Designing a minibinder for the Mycoplasma ribonuclease P protein component

Target sequence: MKKIYRLRKNWEFDKVLNNGKGDFLINKQLIVYFRKSKYHRVGLTVPKKFAIATQRNYFKRQLKAILREVNITDLLYDFVLIVRKDFINTSFQHKLNETKKLFEKFRKNEKK

Starting binder: EEEEELSEEERRRIIARLLAIFNQILDLDEEDYDKNSPKAKALFDAFFAVLRQPGAGSATMAAFLEEIDFEFAQ

Predicted complex (target, then binder):
Amino acid sequence: MKKIYRLRKNWEFDKVLNNGKGDFLINKQLIVYFRKSKYHRVGLTVPKKFAIATQRNYFKRQLKAILREVNITDLLYDFVLIVRKDFINTSFQHKLNETKKLFEKFRKNEKK
Amino acid sequence: EEEEELSEEERRRIIARLLAIFNQILDLDEEDYDKNSPKAKALFDAFFAVLRQPGAGSATMAAFLEEIDFEFAQ
């Protein structure tokens, strides 16, 4: 009997990264891995090498605010967002604008 | 195939290796994120090879996510 240990959570990190196609988008602020899903789900990380814990929580709150402004909840995908160094070093408005461009590119790519 | 149970020490070593590869992925330039980049492909292949080791299950993944301070937003 095979025992397949499956994550029974609403979201599975390894499957987003292991989509077999290397589906990702990137700019100077973010790496975005994605996988089609029945739900809209987002996971995010600020790497410890860029910031201490209080700063990481601050940047996570910024990223969540940015995602609300970009309005991606209609996208039925599992997303993994990884913050890059330039996210730490640039203004909120710059990050917002670049994130909007990134998801506009995502939508254009996925229409085909 | 049956999943073998890992000792705490073995799991810790797997997590350390995942972190090492993950940090190399974080250091890639945008040009390396080309689907045709051998450097990026090699790193992702190594990462997933570590994840597929016998006994690397959801507990190992959960510990890795904690190490990278991963947060479910929705």

All structures and binding outcomes here are computed, and none has been checked by experiment.

Trial 1. The starting binder, our first template (the best design so far), receives tyrosine in place of Asp27 and tryptophan in place of Tyr33. Asp27 forms a salt bridge with target Lys49, and Tyr33 rests on target Phe24, Ile26 and Ile31. Taken together, the swaps appear to disfavor binding in the model. Tyr27 lies against target Lys49 and Phe50 without a charge pair, while Trp33 keeps only Ile26, suggesting a poorer fit.

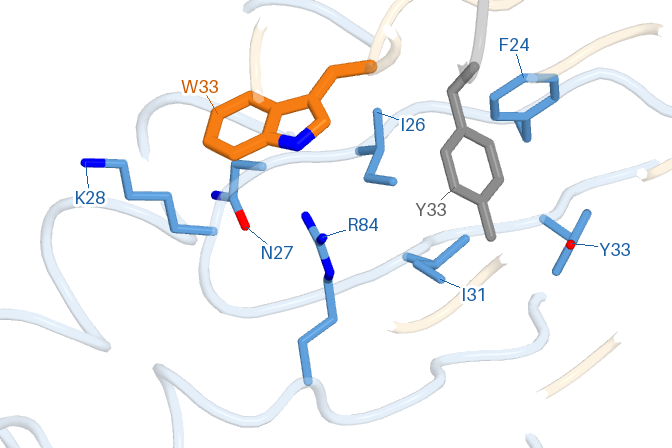
Tryptophan in place of Tyr33 near target Phe24, Ile26 and Ile31, with the old side chain gray, the new one orange and target residues blue. In every panel, a dashed line is a polar contact in that particular model; the text follows the consensus of the predictions, so the two can differ.

Trial 2. Methionine goes in place of Ile25, which grazes target Tyr33, and lysine in place of Ile68, which contacts target Phe13 and hydrogen-bonds through the backbone to Thr45. Relative to the template, the pair is predicted to be very detrimental to binding. No reliable pose emerges; a positive charge may be unwelcome at this nonpolar contact.

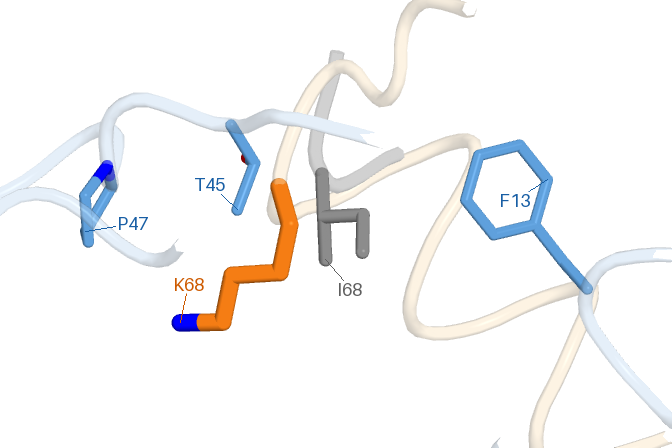
Lysine in place of Ile68, with target Phe13, Thr45 and Pro47.

Trial 3. Histidine goes in place of both Met61, which touches target Phe13 and Asp14, and Phe70, which covers target Phe13, Gly43, Leu44 and Val80. The swaps weaken the predicted association. His61 finds no steady partner, and His70 hydrogen-bonds to target Thr45 but leaves Leu44 and Val80. One polar bond probably cannot repay the lost hydrophobic packing.

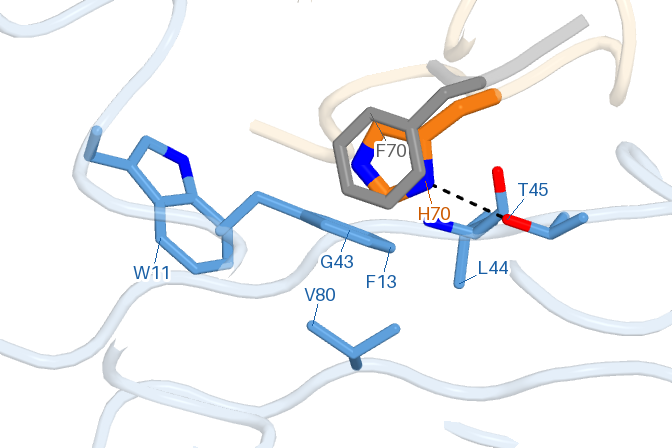
Histidine in place of Phe70, with target Phe13, Gly43, Leu44, Thr45 and Val80.

Trial 4. We put valine in place of Phe22, which leans on target Ile82, and leucine in place of Phe70, on the patch around target Gly43. The model reports improved binding, and this becomes the template. Val22 has no steady contact, and Leu70 sits on target Gly43 and Thr45. The pose shifts, bringing binder Ile25 and Leu26 onto target Ile31, so smaller side chains may let the binder seat better.

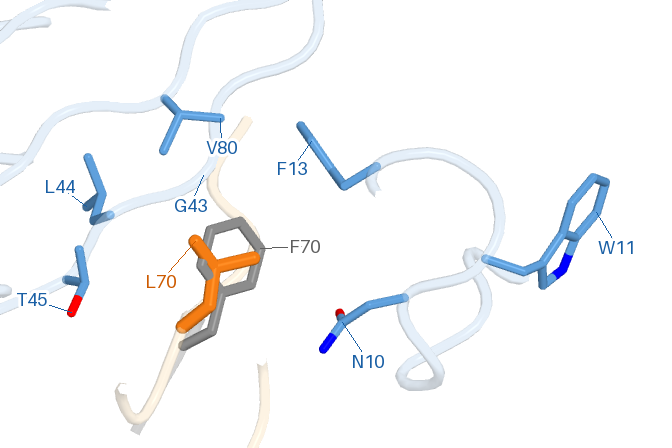
Leucine in place of Phe70, with target Phe13, Gly43, Leu44 and Thr45.

Trial 5. This trial has tryptophan in place of Tyr33, tyrosine in place of Lys35 and lysine in place of Leu51. Tyr33 now hydrogen-bonds to target Arg84, Lys35 pairs with target Asp23, and Leu51 touches target Leu17. The variant is predicted to perform far worse than the template. Trp33 holds only target Ile26, and Tyr35 moves to target Asn109. Those losses seem to outweigh a new salt bridge from Lys51 to target Asp14.

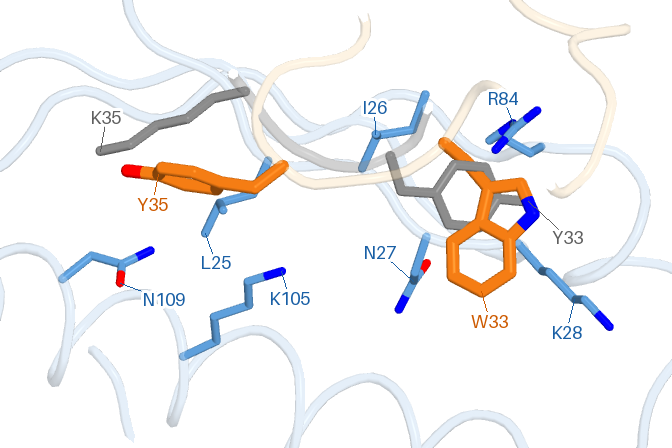
Tryptophan in place of Tyr33 and tyrosine in place of Lys35, with target Ile26, Arg84 and Asn109.

Trial 6. Leucine goes in place of Ile25 and Glu71, and glutamate in place of Lys35. Ile25 contacts target Ile31, Lys35 pairs with target Asp23, and Glu71 bridges target Lys60 and Lys64 while bonding to the Leu44 backbone. Together, the swaps appear to strongly disfavor modelled binding. In a shifted pose, Leu25 only brushes the target, Glu35 turns to target Lys105, and Leu71 loses its hold. Breaking two sets of charge pairs is a plausible cause.

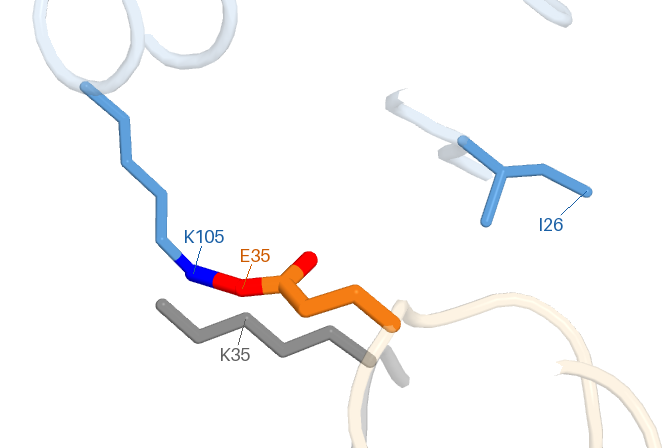
Glutamate in place of Lys35, with target Ile26 and Lys105 and the old binder laid onto the new pose.

Trial 7. Leucine goes in place of Met61, which touches target Asp14 and Leu17, and of Ala73, which meets target Val42, Leu44 and Lys64. The pair is predicted to benefit binding and joins the template. Leu61 only skims target Leu17, while Leu73 keeps alanine's partners and its backbone bond to target Val42. Leucine may fill that hydrophobic site better, though neither swap is tested alone.

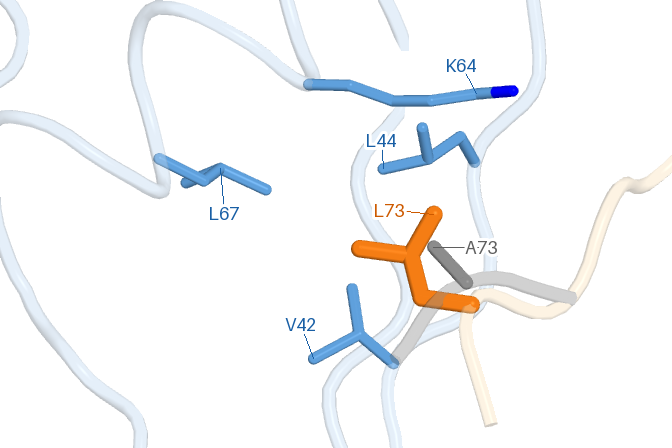
Leucine in place of Ala73, with target Val42, Leu44 and Lys64.

Trial 8. We try leucine in place of Asp32, tryptophan in place of Lys35 and aspartate in place of Glu67. Asp32 has no steady contact, while Lys35 and Glu67 pair with target Asp23 and Lys48, respectively. The predicted association weakens sharply. The pose shifts, Leu32 grazes target Ile26, and Trp35 lands on target Leu25, Phe106 and Asn109. Both salt bridges disappear, and the new packing apparently cannot compensate.

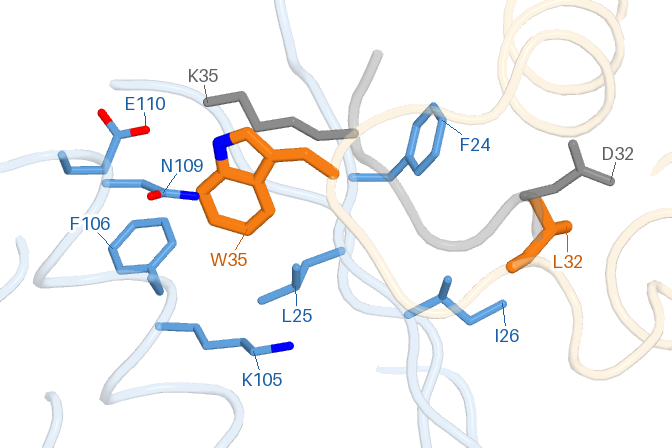
Tryptophan in place of Lys35 and leucine in place of Asp32, with target Leu25, Ile26, Phe106 and Asn109.

Trial 9. Leucine goes in place of Tyr33, serine in place of Asp34 and phenylalanine in place of Leu70. Tyr33 contacts target Ile26, Asn27 and Arg84, Asp34 brushes target Phe24, and Leu70 covers target Gly43 to Thr45. The model reports impaired binding. Ser34 changes little, but Leu33 loses target Arg84, and Phe70 trades target Leu44 and Thr45 for Leu7. Either loss could be responsible.

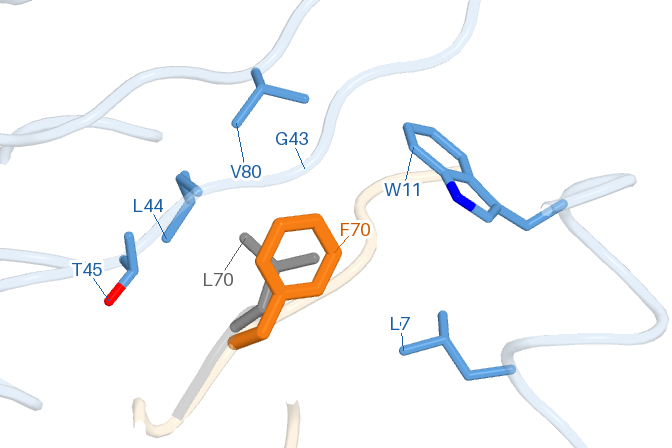
Phenylalanine in place of Leu70, with target Leu7, Gly43, Leu44 and Thr45.

Trial 10. Isoleucine goes in place of Tyr33, the partner of target Arg84, and lysine in place of Asp69, which pairs with target Lys60. This variant is expected to bind far worse than the template. Ile33 has no hydroxyl to offer Arg84, and Lys69 keeps the backbone bond but loses the salt bridge. It also sits against target Lys48, where like charges probably repel.

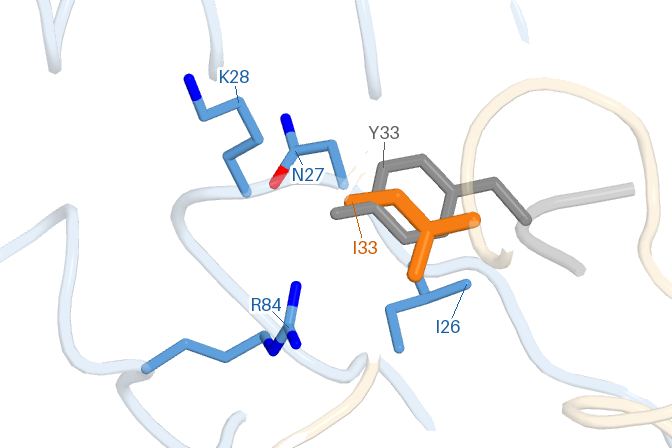
Isoleucine in place of Tyr33, with target Ile26, Asn27, Lys28 and Arg84.

Trial 11. Here we have asparagine in place of Ser37, leucine in place of Phe48 and methionine in place of Gln74. Only Phe48 has firm contacts, with target Gly20 and Tyr33. As a set, the swaps appear to strongly disfavor computed binding. Asn37 stays free, Met74 and Leu48 merely skim the target, and binder Tyr33 loses target Arg84. Leucine may be too small to replace the ring.

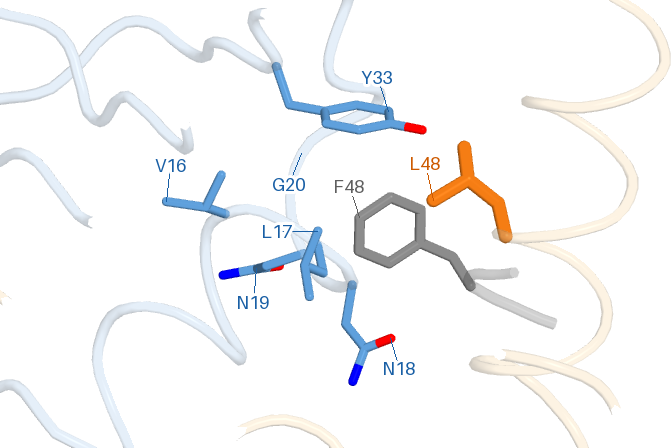
Leucine in place of Phe48, with target Leu17, Gly20 and Tyr33.

Trial 12. Isoleucine goes in place of Leu51, arginine in place of Ile68 and alanine in place of Leu73. The old residues rest on target Leu17, Thr45 and the Val42 site, respectively. The set is predicted to be highly detrimental to binding, and no trustworthy pose results. Ala73 gave a pose in earlier templates, so suspicion falls on a second positive charge at position 68, though it is not isolated.

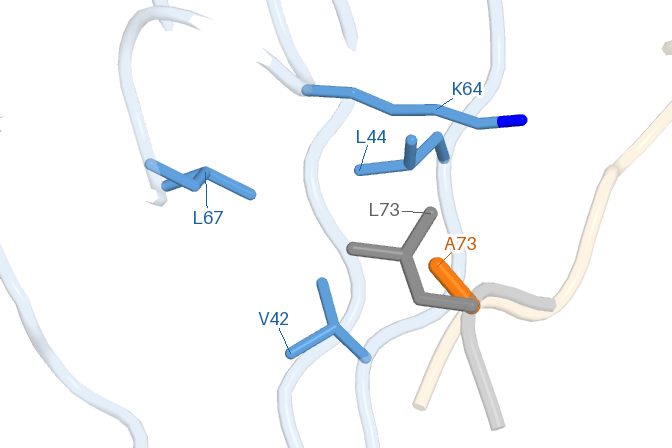
Alanine in place of Leu73, with target Val42, Leu44 and Lys64.

Trial 13. Methionine goes in place of Phe44, which lies on target Phe24 and Tyr33, and phenylalanine in place of Leu70 and Leu73, which both touch target Leu44. The swaps weaken the modelled association. Met44 keeps its partners and Phe73 adds target Leu67, but Phe70 again loses target Leu44 and Thr45, and binder Glu67 releases target Lys48. The rings may be too bulky for this loop.

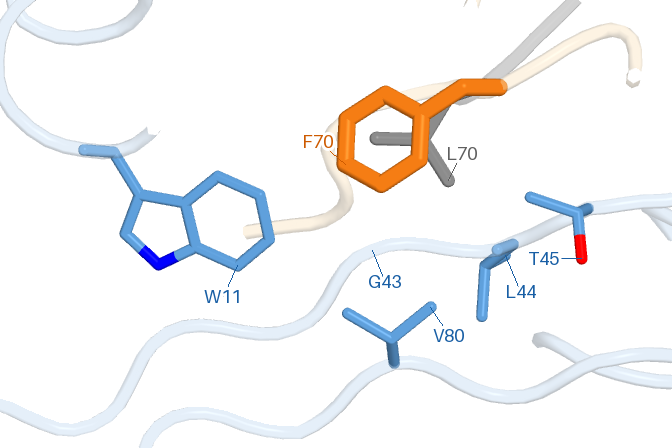
Phenylalanine in place of Leu70, with target Gly43, Leu44, Thr45 and Val80.

Trial 14. We put alanine in place of Glu66, which has no steady partner, and threonine in place of Glu71, which pairs with target Lys64. The model reports severely impaired binding. Ala66 stays free, while Thr71 keeps the backbone bond to target Leu44 and hydrogen-bonds to Lys60 but loses the salt bridge. Both swaps remove negative charge, which probably matters against so basic a target.

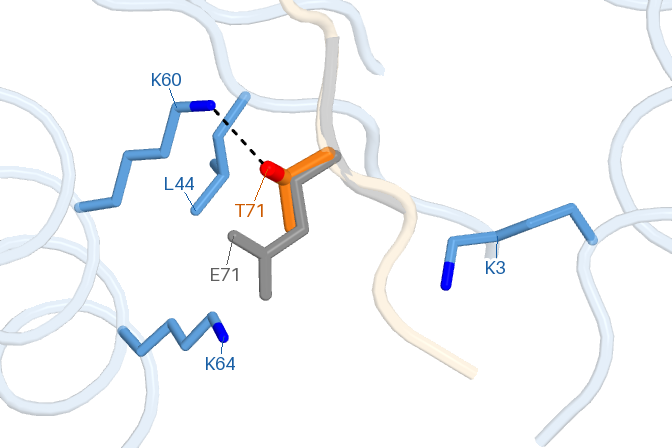
Threonine in place of Glu71, with target Leu44, Lys60 and Lys64.

Trial 15. Glutamine goes in place of Glu1, valine in place of Ala56 and lysine in place of Ser58. None of the old residues steadily touches the target. The variant is predicted to outperform the template and replaces it. Gln1 and Val56 remain free, while Lys58 forms a salt bridge with target Glu12. That charge pair is the likeliest explanation, though the others may contribute.

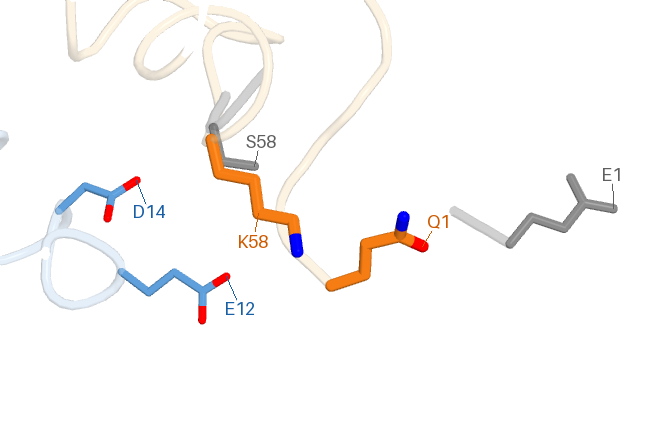
Lysine in place of Ser58 and glutamine in place of Glu1, with target Glu12 and Asp14.

Trial 16. Methionine goes in place of Leu61, beside target Asp14, and phenylalanine in place of Leu73, on target Val42, Leu44 and Lys64. Together, they appear to strongly disfavor binding in the model. Yet Met61 adds target Leu17, and Phe73 adds target Leu67 and Arg68. The contacts do not explain this result.

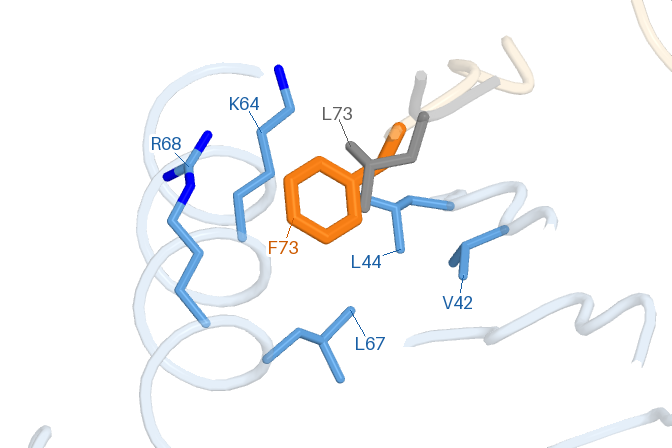
Phenylalanine in place of Leu73, with target Val42, Leu44, Lys64, Leu67 and Arg68.

Trial 17. Alanine goes in place of Leu51, now without a steady contact, and aspartate in place of Glu71, the partner of target Lys64. The pair is predicted to be detrimental to binding. Ala51 touches target Asn18 and Asp71 keeps glutamate's contacts, but the pose shifts, and binder Lys35 and Asp69 lose their bridges to target Asp23 and Arg56. The shorter acid may pull the binder out of position.

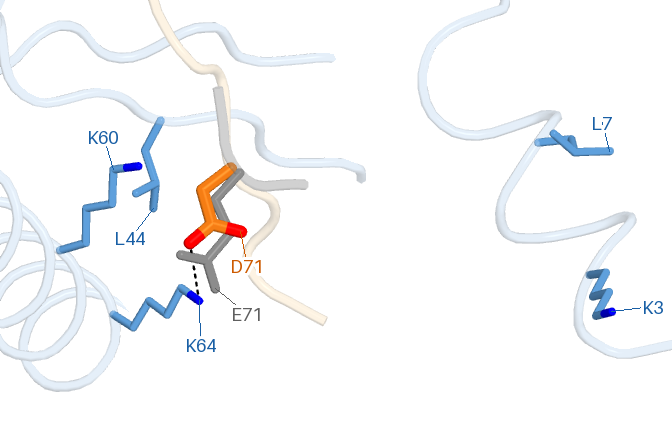
Aspartate in place of Glu71, with target Leu44, Lys60 and Lys64.

The best design is the template from trial 15, carrying the swaps of trials 4, 7 and 15. It has a confidently modelled interface and is predicted to bind far better than the start.

Final binder: QEEEELSEEERRRIIARLLAIVNQILDLDEEDYDKNSPKAKALFDAFFAVLRQPGVGKATLAAFLEEIDLEFLQ

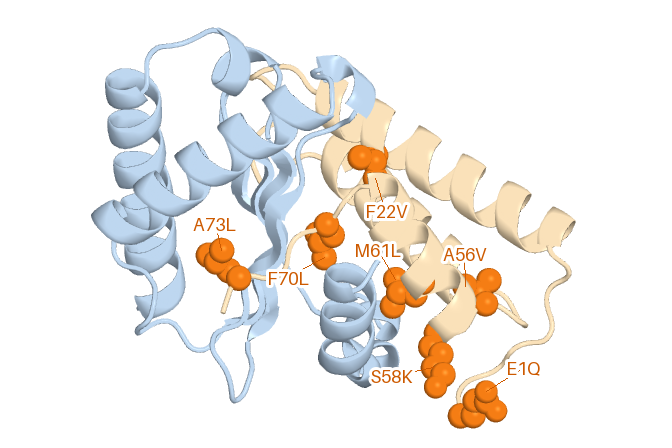
The final complex, with the target pale blue, the binder pale orange and side chains that differ from the start as orange spheres.

What does this target want? Since swaps always come in groups, preferences at single positions are inferences. The predictions favor a binder loop bonded to the backbone of target Val42 and Leu44, with leucines at binder positions 70 and 73 and isoleucine just before the loop at 68. They favor matched charges: binder Asp69 for target Arg56 and Lys60, Glu71 for target Lys64, Lys35 for target Asp23, and Lys58 for target Glu12. Elsewhere, they favor keeping binder Ile25 and Leu26 on target Ile31, Tyr33 on target Ile26 and Arg84, and aromatic rings at 44 and 48 against target Tyr33.

The predictions argue against positive charge at binder positions 68 and 69, rings at 70 and 73, and replacing Tyr33, Lys35 or Glu71. Extra contacts alone do not ensure better predicted binding.